Fitting a nanobody to a helical face of a STAS/SEC14 domain protein

The site on this target, a STAS/SEC14 domain-containing protein from Sphingomonas, poses a problem of mixed chemistry. Its largely helical surface sets acidic and basic side chains among alanines and larger hydrophobic residues, so a binder has to cover nonpolar surface without stranding charges away from water. Every structure and binding outcome here is computed, and none has been measured.

Target sequence: MHKLINHNQERIIEVQLTGLCSMEEFRIFTDELRAAIASFPPGDQQPATLYDFTDATIQTQEVVAAMKALAEHPAMIHRRVAMYTEGVLARRQALRISENRENMRVFKSRVEAIEWLKTV

Starting nanobody: QVQLQESGGGLVQAGGSLRLSCAASGSTSSIKIMGWYRQAPGKQRELVAHSTRAGSTIYADSVKGRFTISRDNAKNTVYLQMNSLKPEDTAVYYCNAIEFLGLFDYIQYWGQGTQVTVSS

Predicted starting complex, target first:
Amino acid sequence: MHKLINHNQERIIEVQLTGLCSMEEFRIFTDELRAAIASFPPGDQQPATLYDFTDATIQTQEVVAAMKALAEHPAMIHRRVAMYTEGVLARRQALRISENRENMRVFKSRVEAIEWLKTV
Amino acid sequence: QVQLQESGGGLVQAGGSLRLSCAASGSTSSIKIMGWYRQAPGKQRELVAHSTRAGSTIYADSVKGRFTISRDNAKNTVYLQMNSLKPEDTAVYYCNAIEFLGLFDYIQYWGQGTQVTVSS
């Protein structure tokens, strides 16, 4: 299950993932993410994304590959993305998703993730 | 071409409720996202809520838990139930629809707006 929240003033899209994501759910999430990005007025930078993986389970290899492919898409590659999780296995999946991205990082806490998103 | 018609705005006391409606007409088969923005005097227009055809939703953090978006795909109509209204919710509310032309190319359609005024 997933939920998106727009932080209009900070220009941050918060994504909360709970449990296991199916490929159909991922496709719906992709439409939602595109809509959230489109909702922001033009600016110097595209809105950032904050992923909350606190209550997410380990995802399938197919979903991880799909998230990685989305993160590496030319239209997405300049967006700043922060992910946070306390779980060791979830952290390994997040690191794999972000491994080819300069503007994408994994944190242990929400505070650290938000602080990093605000520094640029 | 898509045309959007809002209804349901008005004056209400703080703590009260209003329900907005927006009907889309014209070439509506390509509309993926419908939703609501608002603009208060002297401020930028901001997202309030979006809904996909699949029924997933995005809310601004300032309205989460108070406002509910719903969609009737058969009628090409989106609704916004606004509860626990506050004076800071005072704005012109605009219906919005999004048609995606490619992965990140889109057309947005806008209604004329309906005034919502919340008195203390």

Numbering is sequential along each chain and follows no antibody scheme. Each mutant is made from, and compared with, the best nanobody so far, which I call the template. Substitutions are carried forward only when the mutant improves on it.

We begin with T57R+Q108S. Thr57 in CDR2 only grazes the target's Leu4 and Glu32, and Gln108 in CDR3 just reaches target Ala38. Under this pair, the predicted interface becomes neither stronger nor weaker, and the starting design remains the template. Arg57 keeps the same glancing contacts, with no salt bridge to Glu32, while Ser108 has no stable partner. Both side chains seem too peripheral to matter much.

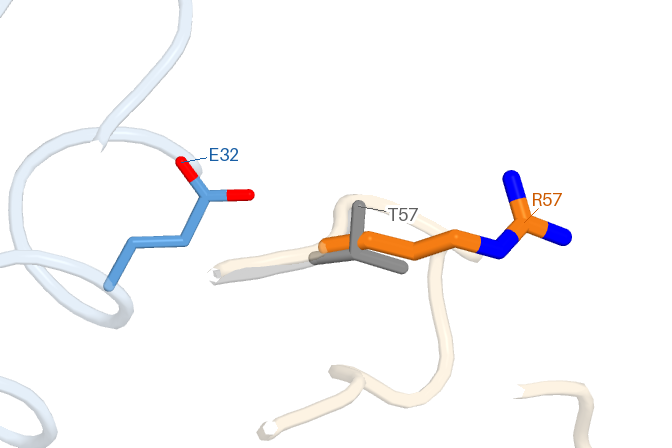
T57R beside target Glu32, with the old side chain in gray, the new one in orange and the target in blue. The close-ups each come from a single predicted structure, whose polar contacts are dashed; only those that persist from model to model count as bonds in the text.

A54I enlarges a CDR2 alanine that brushes the target's Ile28. The prediction is that it leaves the binder holding about as tightly, so it is not kept. Ile54 does settle against Ile28, but this extra hydrophobic contact, perhaps too exposed, appears to add little.

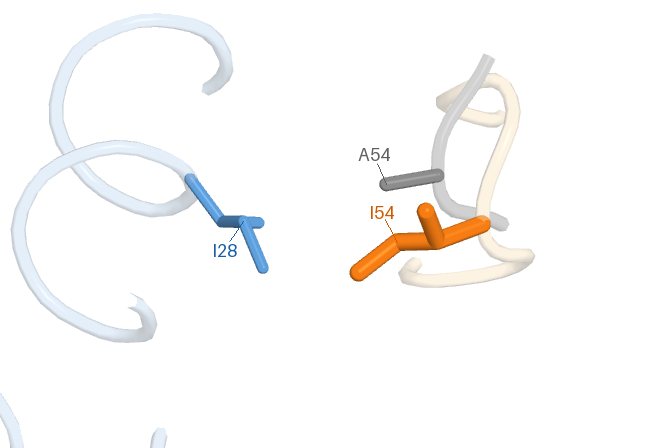
A54I with target Ile28.

I58L moves the branch point of a CDR2 side chain lying against the target's Leu4 and Glu32. Modelled binding is better, and this mutant becomes the template. Leu58 retains those partners, adds target Asn6 and Ala36, and makes a backbone hydrogen bond to Glu32, although framework Glu46 stops packing against target Asn8. Branching farther from the backbone probably suits the space between the target's strand and helix.

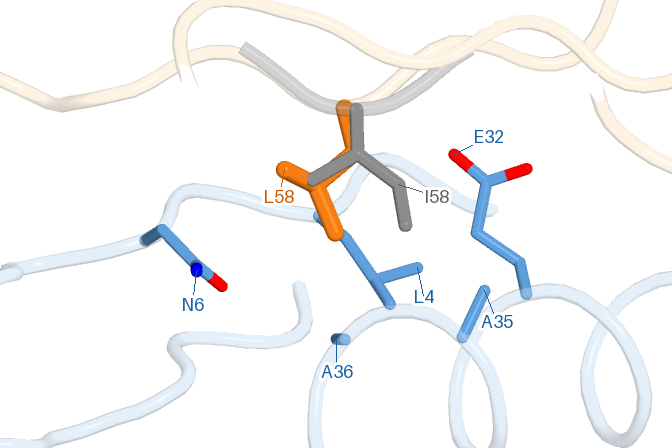
I58L among target Leu4, Asn6, Glu32, Ala35 and Ala36.

K32L+F104L alters two loops. Lys32 in CDR1 forms a salt bridge with target Asp31, and Phe104 in CDR3 rests on target Arg34, His73, Ala75 and Met76. The mutant's predicted affinity rises above the template's, and both substitutions are carried forward. Leu32 now packs against Asp31, and Leu104 exchanges His73 for target Ile37. The nanobody shifts, bringing its Leu103 onto target Leu70 and Met76, while framework Tyr37 and Leu47 give up contacts. Closer seating of CDR3 in the hydrophobic patch may outweigh the lost salt bridge, but neither substitution can be credited alone.

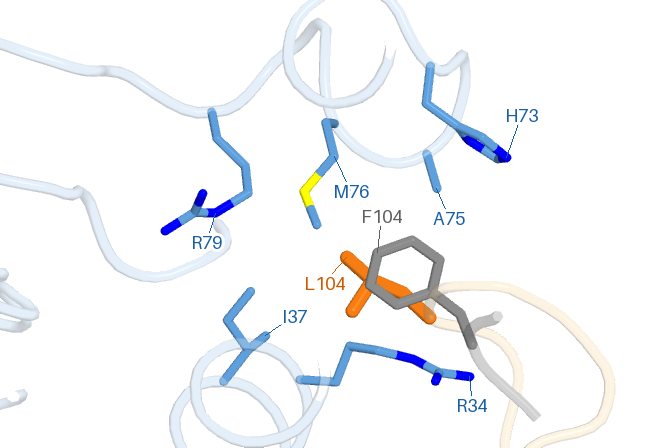
F104L with target Arg34, Ile37, His73, Ala75, Met76 and Arg79.

L101P replaces a CDR3 leucine that has no persistent contact with the target. The computed interface becomes weaker. Pro101 has no partner either, so the contacts do not explain the loss. Proline restricts the backbone and removes an amide hydrogen, which could distort the loop.

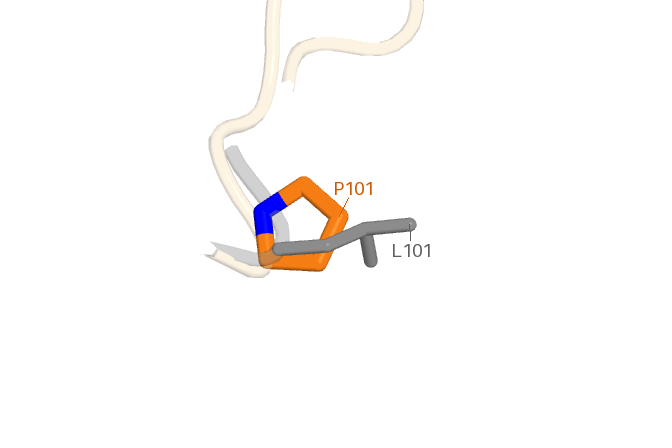
L101P, with no target residue near enough to be drawn.

L103W+L104Y puts aromatic rings into CDR3. Leu103 lies against target Arg34, Leu70, His73, Ala75 and Met76, with a backbone hydrogen bond to Arg34, and Leu104 shares much of that patch while also reaching Ile37. The pair is expected to leave the binder holding far less tightly. Trp103 still packs broadly and hydrogen bonds to His73, but loses the bond to Arg34. Tyr104 retains only Ala75, bonding to its backbone. The nanobody moves and regains some framework contacts, which suggests that the rings are accommodated at the cost of a snug CDR3 fit.

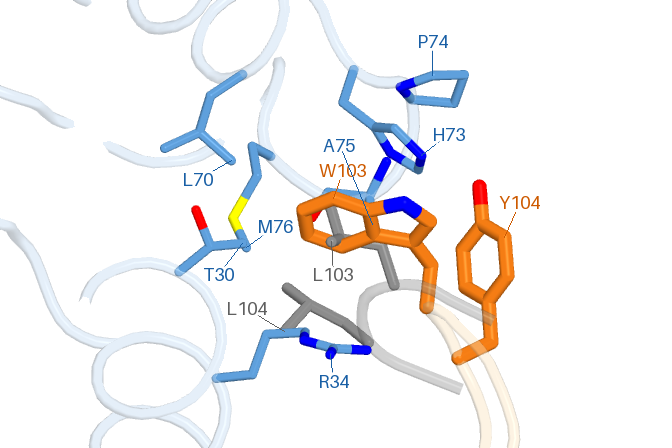
L103W+L104Y with target Thr30, Arg34, Leu70 and His73 through Met76.

G102A+L104I changes Gly102, whose backbone hydrogen bonds to target Arg34, and Leu104, which touches target Arg34, Ile37, Ala75 and Met76. Predicted binding is much worse. Ala102 preserves the hydrogen bond, but Ile104 trades Arg34 and Ile37 for target Gln46, and the binder's Leu103 no longer packs against Arg34. Either the β-branch or the added methyl group might ease the loop off the helix.

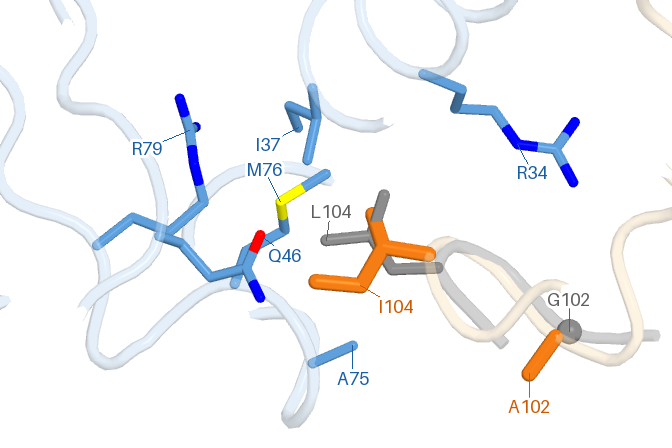
G102A+L104I with target Arg34, Ile37, Gln46, Ala75, Met76 and Arg79.

F100I+L103I replaces Phe100, which leans on target Arg34, and Leu103, which spans from that arginine to the patch around target Met76. Computed affinity sinks far below the template's. No reliable bound arrangement emerges, so there are no new contacts to read. Two β-branched residues may be hard to fit into this turn of CDR3.

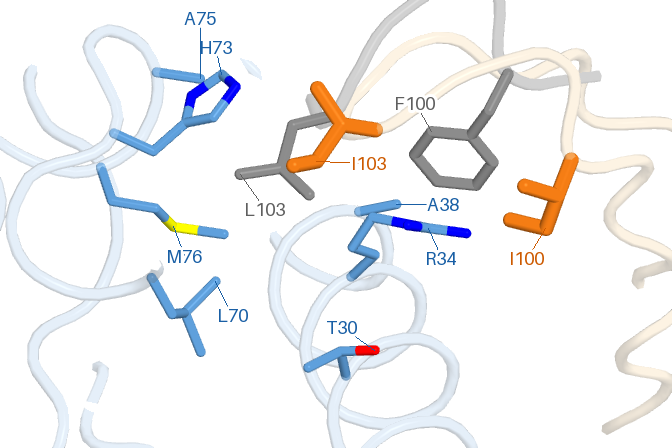
F100I+L103I with target Thr30, Arg34, Ala38, Leu70, His73, Ala75 and Met76.

L32W enlarges the CDR1 leucine resting on target Asp31. The modelled interface becomes much weaker. Trp32 makes no lasting contact with the target, possibly because the indole cannot occupy the space that leucine uses.

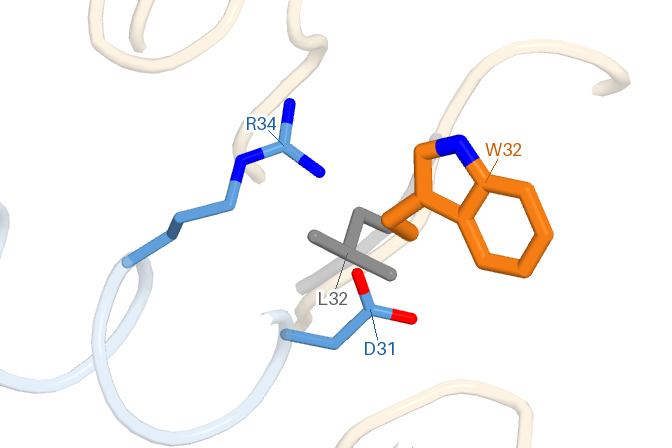
L32W near target Asp31 and Arg34.

I33L reshapes the neighboring CDR1 residue, which sits against target Ala35. It is predicted to leave the nanobody binding far less tightly. Leu33 still touches Ala35, so the contacts offer no explanation. I suspect that β-branching matters here, or that leucine's forked end crowds its surroundings.

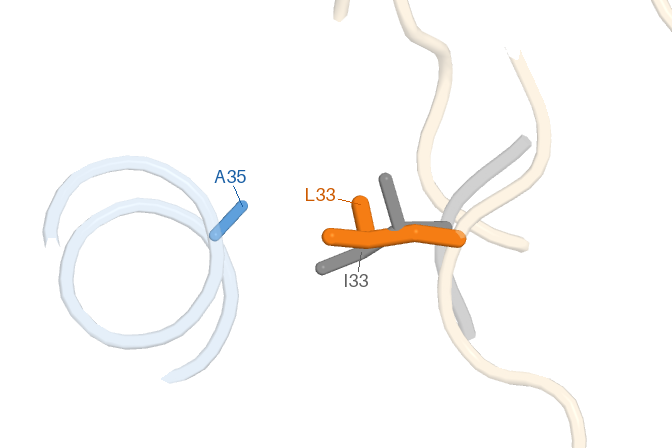
I33L with target Ala35.

I33V+Q108K shortens that same isoleucine over target Ala35 and replaces Gln108, which has no regular partner in this template. Computed binding is better, and the pair enters the template. Val33 keeps the Ala35 contact, while Lys108 hydrogen bonds to the backbone of target Ala38. Valine preserves the β-branch with less bulk, and lysine offers a long, flexible donor, so the gain could come from either or both.

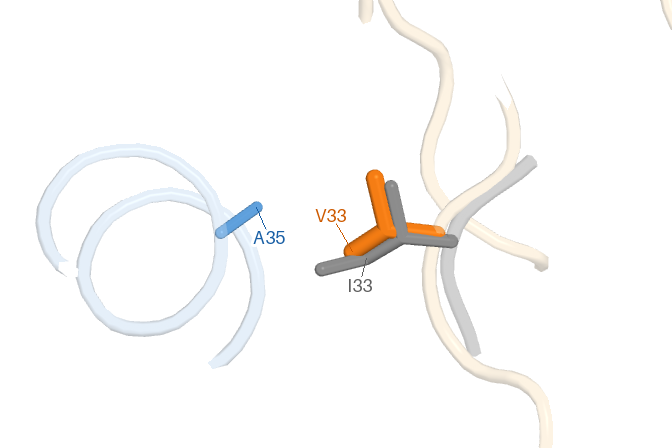
I33V with target Ala35.

A54P+L103A combines a change at Ala54, on the fringe of target Ile28, with truncation of Leu103, which covers target Arg34, Leu70, His73, Ala75 and Met76. Expected affinity falls below the template's. Pro54 has no settled contact, and Ala103 keeps only the backbone hydrogen bond to Arg34, though the binder's Arg53 now meets Ile28. Losing the leucine's packing is the likelier cause, but the proline may contribute.

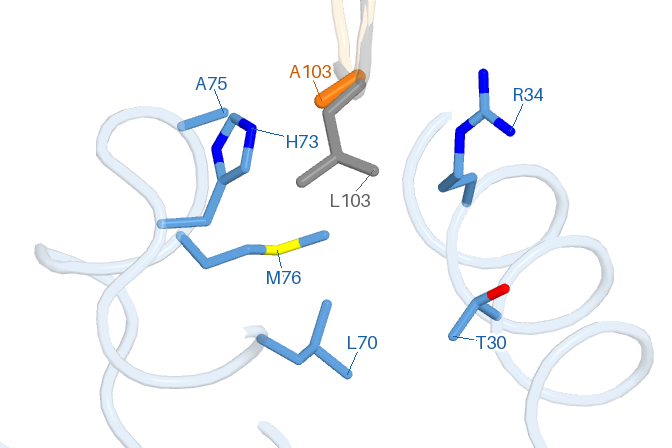
L103A with target Thr30, Arg34, Leu70, His73, Ala75 and Met76.

F100D+Y106N exchanges two CDR3 aromatics for small polar residues, removing Phe100 from target Arg34 and Tyr106 from target Ala38. The predicted interface becomes far weaker. Asp100 forms a salt bridge with Arg34, and the binder's Arg53 forms another with target Asp31, while also approaching the like charge of Arg34. Asn106 loses touch with the target, and the binder's Leu103 comes away from Leu70, Ala75 and Met76. Ion pairs, which carry a desolvation cost, apparently cannot replace this packing.

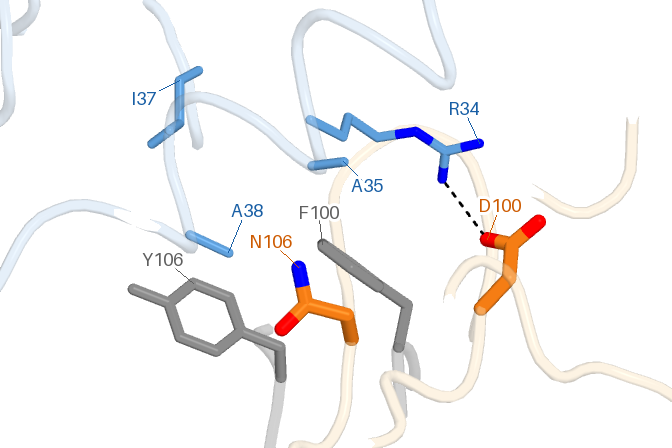
F100D+Y106N with target Arg34, Ala35, Ile37 and Ala38.

T52W replaces a small CDR2 residue lying against target Glu32. In the model, it leaves the binder holding much less tightly. Trp52 contacts target Asp31 and Ala35 instead, and the binder's His50 picks up target Ser39. The indole probably takes more room than is available over the helix.

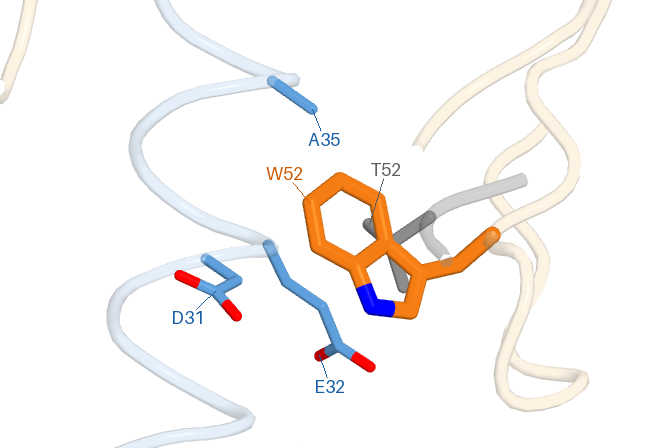
T52W with target Asp31, Glu32 and Ala35.

F100Y+G102W alters two partners of target Arg34, the ring of Phe100 and the hydrogen-bonding Gly102. Predicted binding is far worse, and the nanobody cannot be placed with confidence. Tryptophan in place of glycine is the more drastic change, but the effect of tyrosine's hydroxyl cannot be separated from it.

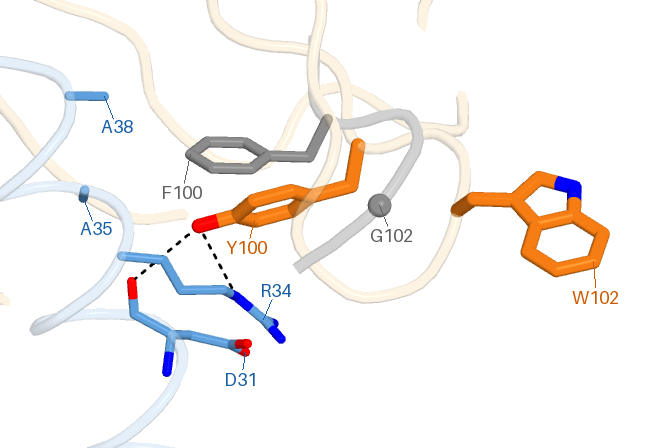
F100Y+G102W with target Asp31, Arg34, Ala35 and Ala38.

L32S puts a small polar residue where Leu32 meets target Asp31. Modelled affinity drops below the template's. Ser32 makes no consistent contact, and the binder's Leu103 loses both its packing and its hydrogen bond with target Arg34. Taken with L32W, this suggests that a medium-sized side chain fits best and may help support CDR3.

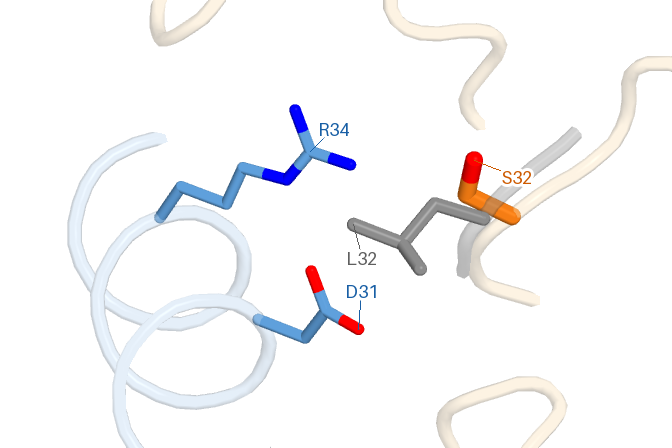
L32S near target Asp31 and Arg34.

I98W enlarges a residue at the base of CDR3 that touches target Ala38. The computed interface becomes much weaker, with no dependable bound structure to inspect. An alanine lets a partner come close to the helix, plausibly leaving too little room for tryptophan.

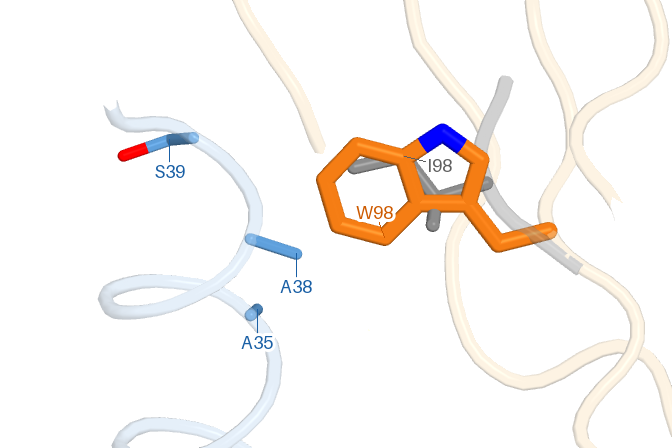
I98W with target Ala35, Ala38 and Ser39.

H50Y+F100Q changes His50 in CDR2, which rests on target Ala35, and Phe100, which rests on target Arg34. The pair is predicted to leave the nanobody binding far less tightly. Its position on the target is again uncertain. Crowding near Ala35 and loss of the ring beside Arg34 are both possible causes.

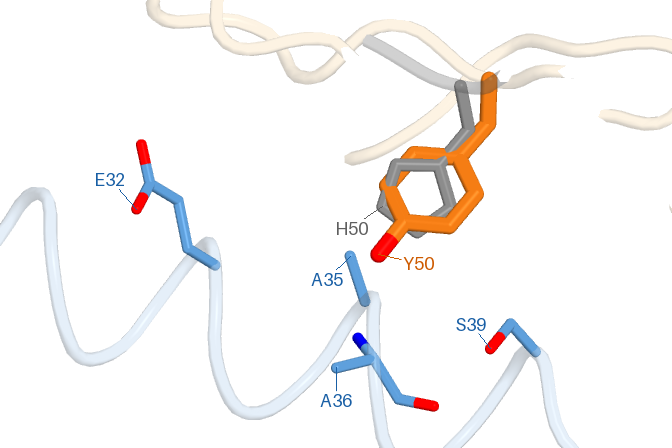
H50Y with target Glu32, Ala35, Ala36 and Ser39.

The best design overall is K32L+I33V+I58L+F104L+Q108K, which has a confidently modelled interface and is predicted to bind far better than the starting nanobody.

Final sequence: QVQLQESGGGLVQAGGSLRLSCAASGSTSSILVMGWYRQAPGKQRELVAHSTRAGSTLYADSVKGRFTISRDNAKNTVYLQMNSLKPEDTAVYYCNAIEFLGLLDYIKYWGQGTQVTVSS

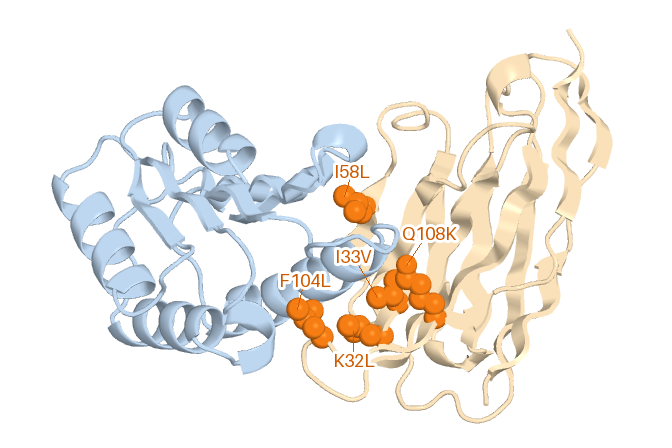
The whole final complex, with the target in pale blue, the binder in pale orange and the side chains that differ from the start as orange spheres.

What the predictions favor above all is a CDR3 fitted around the target's Arg34 and the adjoining patch of Ile37, Leu70, His73, Ala75 and Met76. On the binder, that means leucines at 103 and 104, phenylalanine at 100, and backbone hydrogen bonds from Gly102 and Leu103 to the arginine. These positions change only in double mutants, so their individual preferences remain inferences.

Along the helix, the predictions favor modest binder side chains: leucine at 32 against target Asp31, a β-branched residue at 33 and histidine at 50 over Ala35, and Thr52 and Ser56 beside Glu32. Target Ala38 takes packing from the binder's Ile98 and Tyr106 and a backbone hydrogen bond from Lys108. Leucine is preferred to isoleucine at binder position 58, although it is not among the final model's contacts.

The changes to avoid, on these predictions, are tryptophan at binder positions 32, 52 or 98, serine at 32, leucine at 33 and proline at 101. Combinations that enlarge, truncate or rebranch the CDR3 leucines also fare poorly, as does trading aromatic packing for salt bridges. For all the charge on this surface, the models chiefly reward a close fit of shape.